User: What kind of surface does this 83-residue helical minibinder cover on its target, a TIR domain-containing protein from Rotaria socialis?

Target: MMSYEPGNQSFVHDVYEELKKEHIPVSKNKPLGDMNTFSKRAAEITNSLAICVIMTQAYQASELAEKELGFAHKEKIPLIPCLLTPDWKPTGWLALLTANLEQIVFQSSDPMSRAESMNELVNHIRVTILRVPAFQFPGKTTPFKSHI

Starting binder: SLRALLQRLLSALENATARNEERVARRADRELRRAIREIRRDHGSDESRAAFYASQGLTTRQFRAYAFRISHLVREHLRRARQ

Modelled complex:
């Protein structure tokens, strides 16, 4: 699932296309929107393997984003923070909820750096999903081992 | 049961040897895809599918995690078998 404000829909579309290319199933979800739909969105969060958070100043300013990400944290859904602007850092509630998480940083002005950051994001999503352990597979408390 | 199927497919993929990994992967892929088609055919809404998963001892999130891991191992085994 992707948590993002509407202004970042183009970036999120690029992430969906890369996940599709890499055979990572993702349900396309809507951006942050109407508070009247929060109950349906709560179910989408609960059913998610991981949540990719597109962190921008607009995202941090959104009351809906705070409610959504706070719920995801309470539900213990793994969060994957993404920074689109390397010269900005989250503060307040967003910094608290993303503390001690590895952040994927994108530079929009360098196509080679953007491609590397996208590959890092996709790999981090894959590893995070594969690490969904004990409550998903009886008798395992760590990511299952692969003999790849 | 669906849970037993998913556990059996995952175990088969984890225990595959270099000699049989392609056969094991192709069978697991077919069985998983068939199960998904039958679930979507019989349960058209998100609520109906969630109720079906619960009747099988699974949450929706658990089903998605099993399906992802099985698909991942299928892809990795098929990649190795072609080298």
């Amino acid at each position: 699932m992707m948590s993002y404000e509407p202004g970042n829909q183009s970036f999120v579309h690029d992430v969906y296309e890369e996940l599709k290319k890499e055979h990572i199933p993702v349900s396309k979800n809507k951006p942050l929107g109407d508070m009247n739909t929060f109950s349906k969105r709560a179910a989408e969060i609960t059913n998610s393997l991981a949540i990719c958070v597109i962190m921008t100043q607009a995202y941090q300013a959104s009351e809906l984003a705070e409610k959504e990400l706070g719920f995801a944290h309470k539900e213990k859904i793994p969060l994957i923070p993404c920074l689109l602007t390397p010269d900005w850092k989250p503060t307040g509630w967003l910094a608290l909820l993303t503390a001690n998480l590895e952040q994927i940083v994108f530079q929009s002005s360098d196509p080679m750096s953007r491609a590397e950051s996208m590959n890092e994001l996709v790999n981090h999503i894959r590893v995070t999903i594969l690490r969904v352990p004990a409550f998903q597979f009886p008798g395992k408390t760590t990511p299952f081992k692969s003999h790849i | 049961s669906l849970r037993a199927l998913l556990q059996r497919l995952l175990s088969a993929l984890e225990n595959a040897t270099a000699r049989n990994e392609e056969r094991v992967a192709r069978r697991a892929d077919r069985e998983l895809r068939r199960a998904i088609r039958e679930i979507r055919r019989d349960h058209g809404s998100d609520e109906s599918r969630a109720a079906f998963y619960a009747s099988q001892g699974l949450t929706t999130r658990q089903f998605r995690a099993y399906a992802f891991r099985i698909s991942h191992l299928v892809r990795e085994h098929l990649r190795r078998a072609r080298q």

Advisor: It covers a patch of loops and helix segments where nonpolar side chains lie among polar groups, mainly using its fourth helix. The structures and all effects on binding here are a model's predictions, with no assay behind them. Each mutant makes several swaps in the template, meaning the best binder so far, and is compared with it.

User: What happens with R61K, F68S, R69H and R80I?

Advisor: Binder Arg61 lies against target Asn47, Ser48, Leu49 and Ile77, hydrogen-bonding to the backbone of Ser48 and Leu49. Binder Phe68 rests on target Ile24, Pro25, Ile129 and Leu130. Binder Arg69 bonds to the target's Leu130 backbone, while binder Arg80 has no lasting partner. The mutant is predicted to weaken binding greatly. It has no reliable placement on the target, and the blame cannot be divided among the swaps.

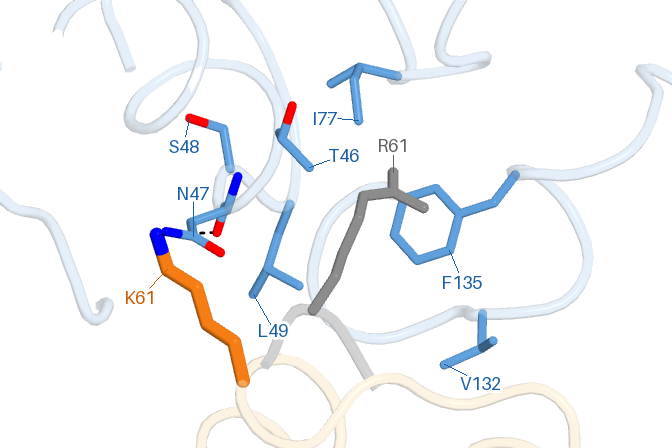
R61K, with the old side chain gray, the new one orange, and target residues including Asn47, Ser48 and Leu49 blue. Each close-up shows one of several predicted models, with close polar atoms joined by dashes; some don't hold up in repeat predictions, and the text doesn't count them.

User: And F68S with just Q7A?

Advisor: Binder Gln7, in the first helix, makes no steady contact, whereas Phe68 covers that nonpolar target patch. This pair is also predicted to impair binding severely, leaving no dependable bound arrangement. The likelier cause is serine, too small and polar to replace an aromatic ring, though it is not tested alone.

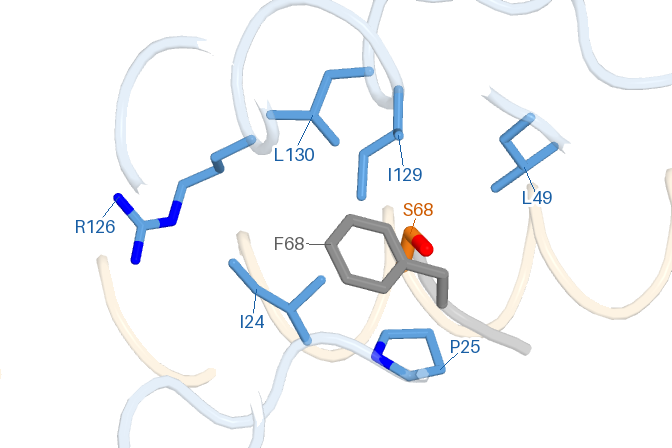
F68S beside target Ile24, Pro25, Ile129 and Leu130.

User: What about R3L and R61H?

Advisor: The binder's Arg3, in the first helix, only grazes target Pro138, while its Arg61 bonds to the target loop at Ser48 and Leu49. Changing both is predicted to weaken binding sharply. No clear docking emerges, perhaps because histidine lacks arginine's reach and its spread of hydrogen-bond donors.

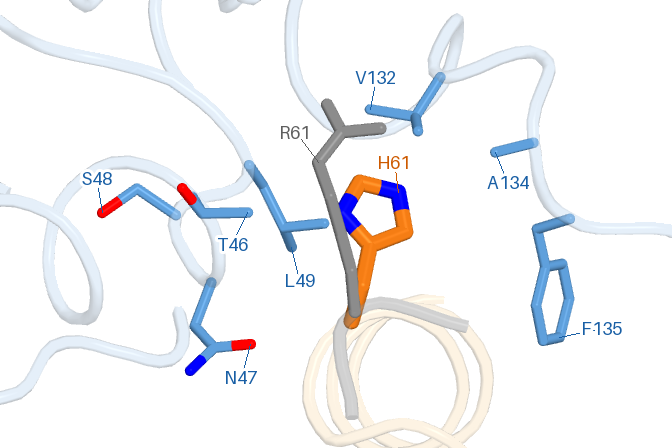
R61H near target Asn47, Ser48 and Leu49.

User: How do R69L and R75Y fare?

Advisor: Binder Arg69 bonds to the backbone of target Leu130, and binder Arg75, farther along the fourth helix, leans on target His23. The swaps are predicted to impair binding. The binder shifts, with its Leu69 meeting target Phe137 and Phe144 and its Tyr75 meeting target Arg126. Other contacts form too, but binder Arg61 loses its packing on target Ser48 and Leu49 and its bond to Leu49. The new packing apparently cannot repay those losses.

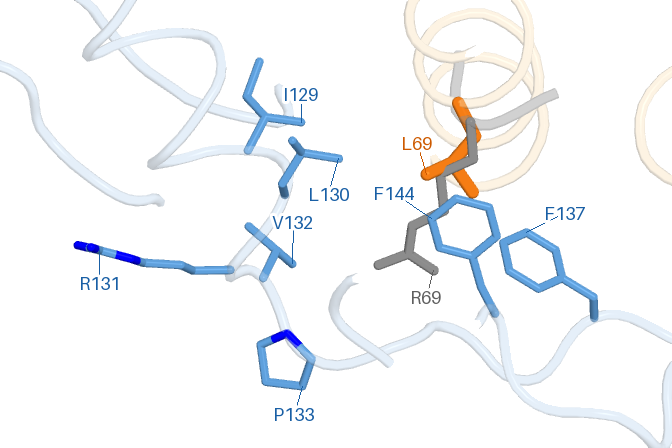
R69L with target Leu130, Phe137 and Phe144.

User: Suppose the swaps are Y66F, R69Y and H72A.

Advisor: In the binder's fourth helix, Tyr66 touches target Phe137, while Arg69 and His72 both engage target Leu130. This combination is predicted to weaken binding greatly, and its position on the target is uncertain. Disturbing two partners of Leu130 together may be responsible.

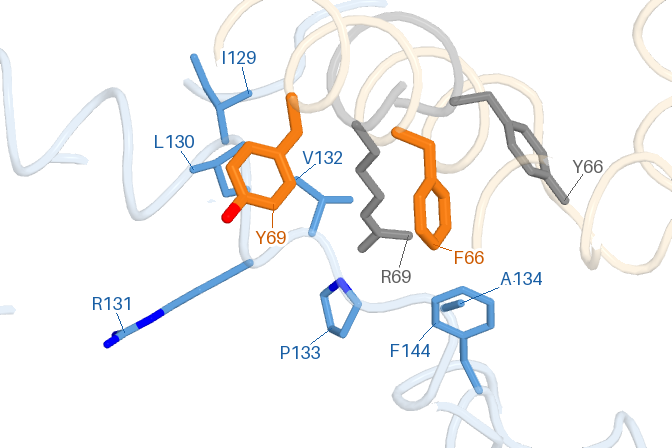
R69Y and Y66F near target Leu130, Val132 and Ala134.

User: What do Q7K, R61Y, E76V and R80K do?

Advisor: Of the binder's Gln7, Arg61, Glu76 and Arg80, only Arg61 holds the target steadily, around Ser48 and Leu49. The set is predicted to impair binding heavily. No trustworthy complex results, plausibly because a rigid tyrosine cannot reproduce arginine's bonds to the backbone.

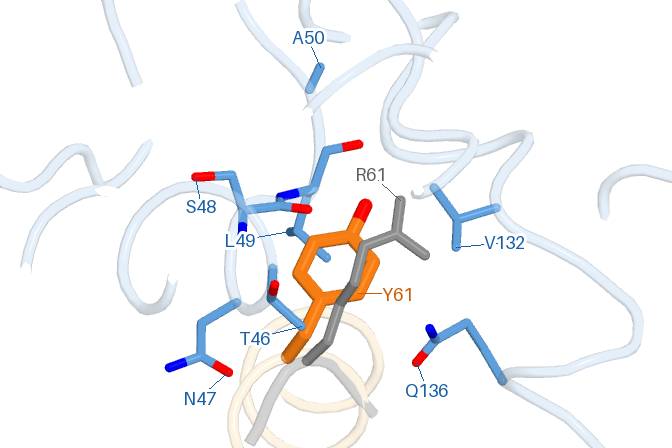
R61Y laid onto the template's pose, near target Asn47, Ser48 and Leu49.

User: And R61M, Y66M and F68Q?

Advisor: The old side chains touch the target's Ser48 loop, Phe137 and the patch around Pro25, respectively. Replacing them is predicted to weaken binding drastically, with no settled placement. Methionine cannot donate arginine's hydrogen bonds, and glutamine brings a polar amide to a greasy surface, so either could contribute.

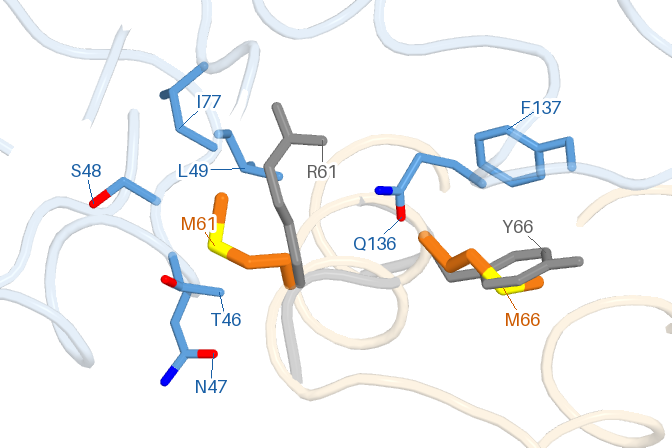
R61M and Y66M overlaid on the template's pose, with target Ser48, Leu49 and Phe137.

User: What follows from Q7N, F68M and R79M?

Advisor: The binder's Gln7 and Arg79 lack steady partners, while its Phe68 spans target Ile24, Pro25, Ile129 and Leu130. The mutant is predicted to impair binding greatly. The binder moves, and its Met68 retains only Pro25 and Ile129, with the other new residues still unengaged. This suggests that the patch needs a broad ring as well as hydrophobicity.

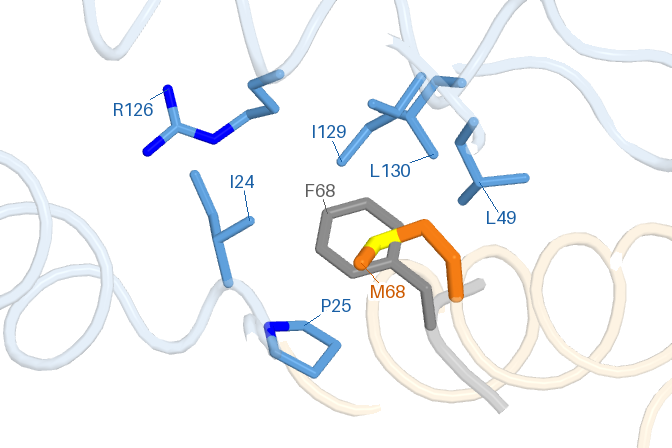
F68M among target Ile24, Pro25, Ile129 and Leu130.

User: How about R61F with F68L?

Advisor: Binder Arg61 grips the target's Ser48 loop, and binder Phe68 covers the nonpolar patch. Together the swaps are predicted to weaken binding severely, and no convincing arrangement appears. Phenylalanine has no side-chain donors and leucine offers less surface than a ring, which may compromise both sites.

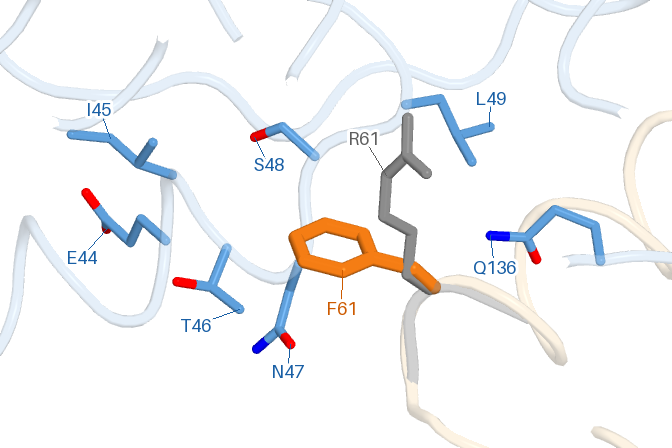
R61F placed on the template's pose, beside target Asn47, Ser48 and Leu49.

User: What of L73M, R75P, R79F and R80K?

Advisor: All sit in the binder's fourth helix, and only Arg75 has a steady partner, target His23. This mutant is predicted to impair binding sharply and cannot be placed with confidence. Proline lacks the backbone hydrogen a helix needs, so it may distort the binding face.

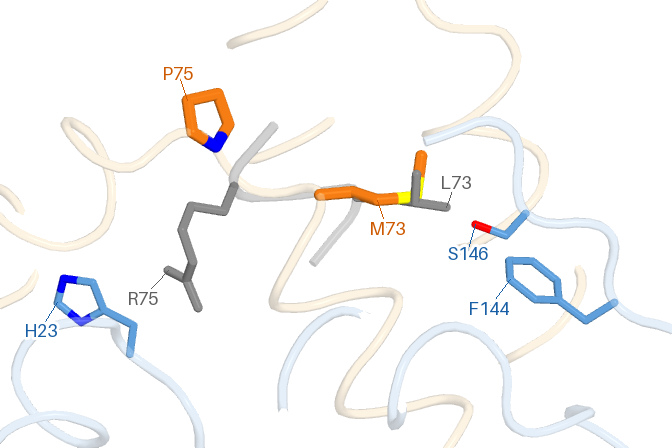
R75P and L73M with target His23, Phe144 and Ser146.

User: And H72V with E76M?

Advisor: Binder His72 rests on target Leu130, and binder Glu76 has no regular contact. The pair is predicted to weaken binding, so the starting design remains the template. The binder's Val72 still touches Leu130 and its Met76 stays free, but its Arg69 loses the bond to the Leu130 backbone. That indirect loss may be the cost.

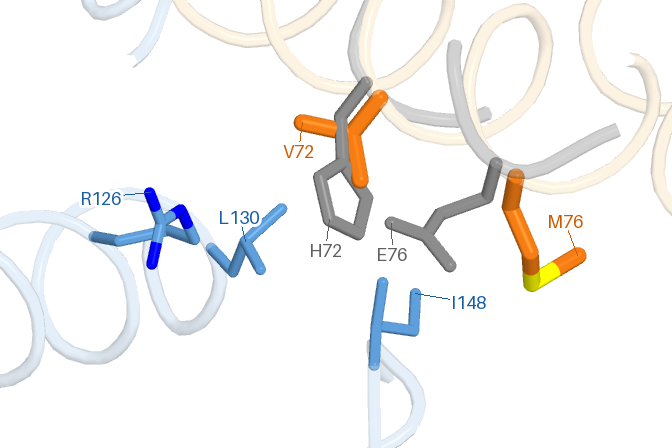
H72V and E76M near target Arg126, Leu130 and Ile148.

User: What happens with A18P, T60V and R69K?

Advisor: Binder Ala18 sits in a loop without steady target contact. Binder Thr60 touches target Asn47, and binder Arg69 bonds to target Leu130. These swaps are predicted to strengthen binding, and all three enter the template. Val60 keeps the Asn47 contact, Lys69 packs against Leu130 in place of the hydrogen bond, and binder Arg61 and Ala65 both gain target Val132. Closer nonpolar packing may explain it, but no single swap can take the credit.

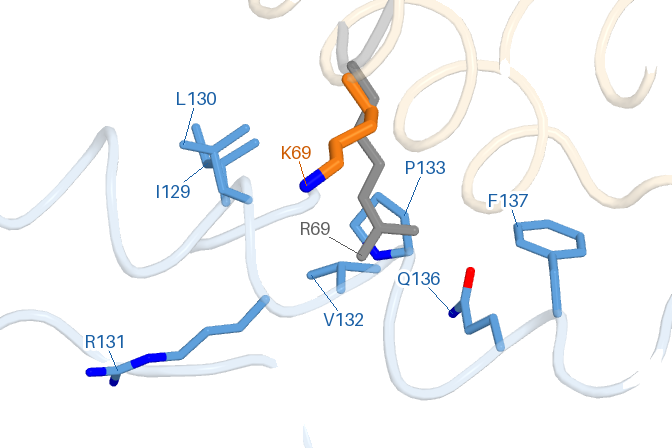
R69K beside target Ile129, Leu130 and Val132.

User: From there, what about V60S, R64L, K69V and H72W?

Advisor: Binder Val60 touches target Asn47, and binder Arg64 bonds to that residue's backbone while lying on target Leu49. Binder Lys69 and His72 both meet target Leu130. The mutant is predicted to impair binding greatly, with no reliable docking. Short valine and bulky tryptophan might fit poorly around Leu130, although the other swaps could matter as much.

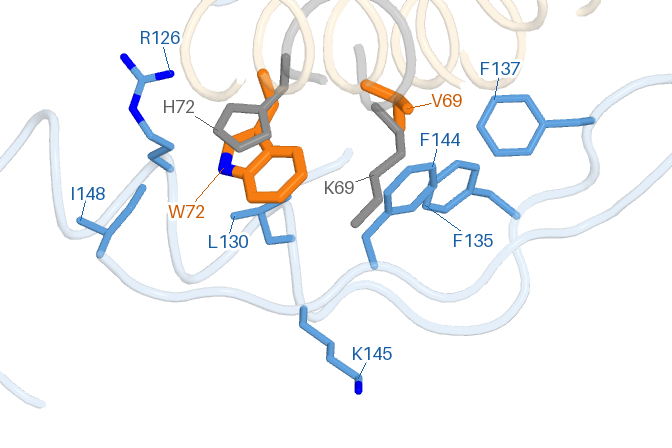
K69V and H72W with target Arg126, Leu130 and Phe144.

User: How do Q7N and A65I fare?

Advisor: Binder Gln7 has no steady partner, and binder Ala65, in the fourth helix, touches target Val132. The pair is predicted to improve binding, and both are carried forward. Ile65 stays on Val132, while Asn7 brushes target Phe135, Gln136 and Phe137. Binder Phe68 gains target Leu49 and binder Lys69 bonds to the target's Leu130 backbone, though binder Arg61 loses packing on Leu49 and Val132. Isoleucine plausibly fills nonpolar space better, but its effect is not isolated.

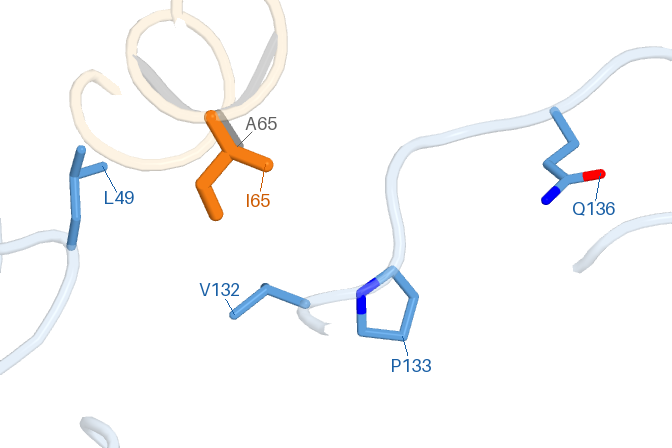
A65I near target Leu49, Val132 and Pro133.

User: And Q62E, R64K, I65A and R75K?

Advisor: The binder's Gln62 skims target Phe135, its Arg64 engages Asn47 and Leu49, its Ile65 meets Val132, and its Arg75 meets His23. This set is predicted to weaken binding greatly. Both lysines keep the old partners, Ala65 touches target Val132 and Ala134, and Glu62 grazes target Gln136. However, the binder shifts. Despite some gains elsewhere, its Arg3 leaves Phe135, its Phe68 leaves Leu49, and its Lys69 loses the Leu130 bond. Those last two contacts arrived alongside Ile65, hinting that its bulk helps seat the helix.

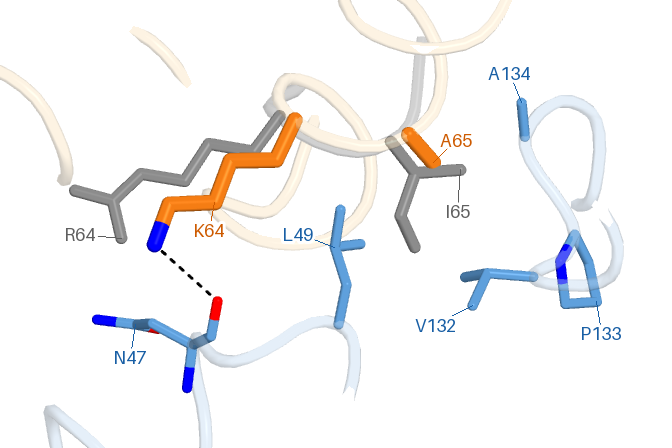
I65A and R64K with target Asn47, Leu49 and Val132.

User: What do S1G, S11A, R64G and A67K do?

Advisor: The binder's Ser1, Ser11 and Ala67 have no lasting contacts, while its Arg64 bonds to the target's Asn47 backbone and lies on Leu49. The mutant is predicted to strengthen binding and becomes the template. Gly64 only just reaches Leu49, the other new residues remain unengaged, and binder Arg61 regains its Leu49 packing. The contacts do not readily explain the gain, since a hydrogen bond disappears and glycine usually destabilizes helices.

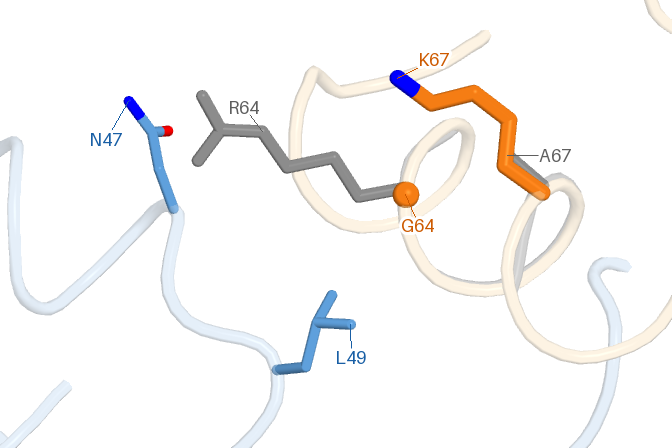
R64G and A67K beside target Asn47 and Leu49.

User: What about N7A, L58I, K69E and R75E?

Advisor: Binder Asn7 brushes target Phe135, and binder Leu58, in a loop, has no steady partner. Binder Lys69 now bonds to the backbone of target Leu130 and Val132 and touches Ala134, while binder Arg75 rests on target His23. The swaps are predicted to impair binding severely, leaving the placement unresolved. Glutamate at 69 is a reasonable suspect, since it cannot donate hydrogen bonds to backbone carbonyls.

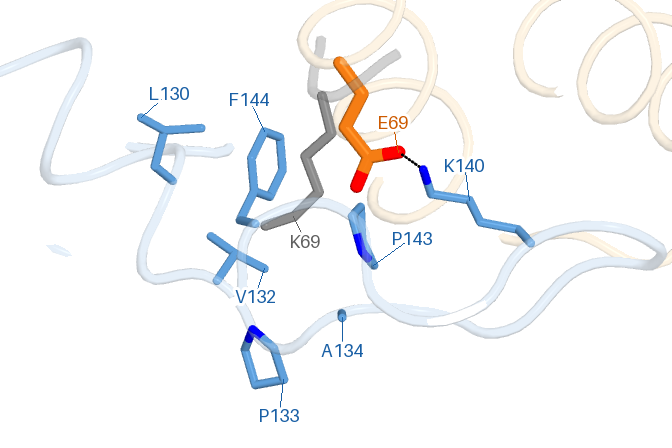
K69E near target Leu130, Val132 and Ala134.

User: And S45T with D46E?

Advisor: Binder Ser45, in a loop, and Asp46, in the third helix, make no steady target contact. The pair is predicted to leave binding about the same, so the template stands. Neither replacement engages the target, which fits conservative changes away from the interface.

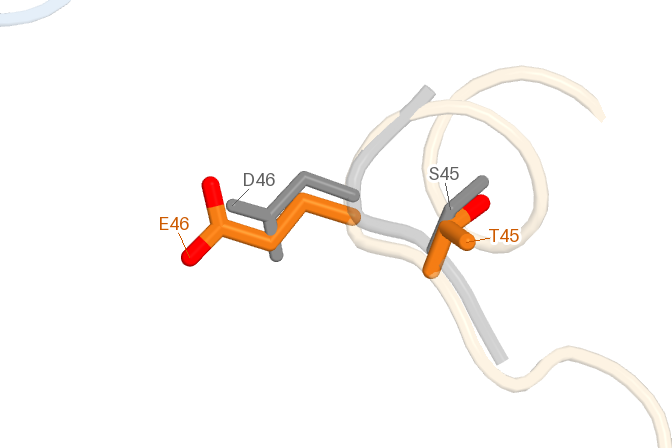
S45T and D46E, with no target residue close enough to draw.

User: Which design is best overall?

Advisor: It carries S1G, Q7N, S11A, A18P, T60V, R64G, A65I, A67K and R69K. Together these are predicted to improve binding greatly over the start, with a confidently modelled interface.

Final binder: GLRALLNRLLAALENATPRNEERVARRADRELRRAIREIRRDHGSDESRAAFYASQGLTVRQFGIYKFKISHLVREHLRRARQ

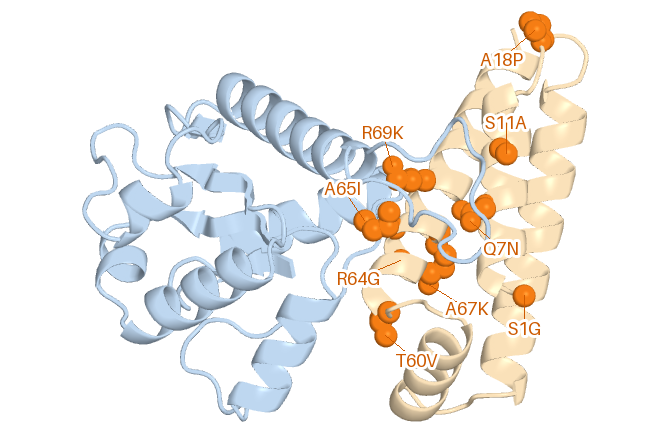
The final complex, with the target pale blue, the binder pale orange, and side chains that differ from the start as orange spheres.

User: So what does this target want from a binder?

Advisor: The predictions favor a helix that combines donors for the target's backbone with nonpolar packing. That means arginine at binder position 61 for the backbone of target Ser48 and Leu49, and phenylalanine at 68 for target Ile24, Pro25, Leu49, Arg126, Ile129 and Leu130. At binder position 69 they favor a long, positive donor such as lysine for the target's Leu130 and Val132 backbone, and at 65, isoleucine against target Leu49 and Val132.

Around that core, the binder's Val60, Tyr66, His72 and Arg75 meet target Asn47, Ala134, Leu130 and His23, respectively, and its Arg3 lies on target Phe135 and Phe137. Arginine at binder position 64 appears dispensable. Because the swaps come in groups, individual preferences are inferences, but the predictions argue against replacing the binder's Arg61 or Phe68, putting an acidic or nonpolar side chain at 69, or placing proline within the binding helix.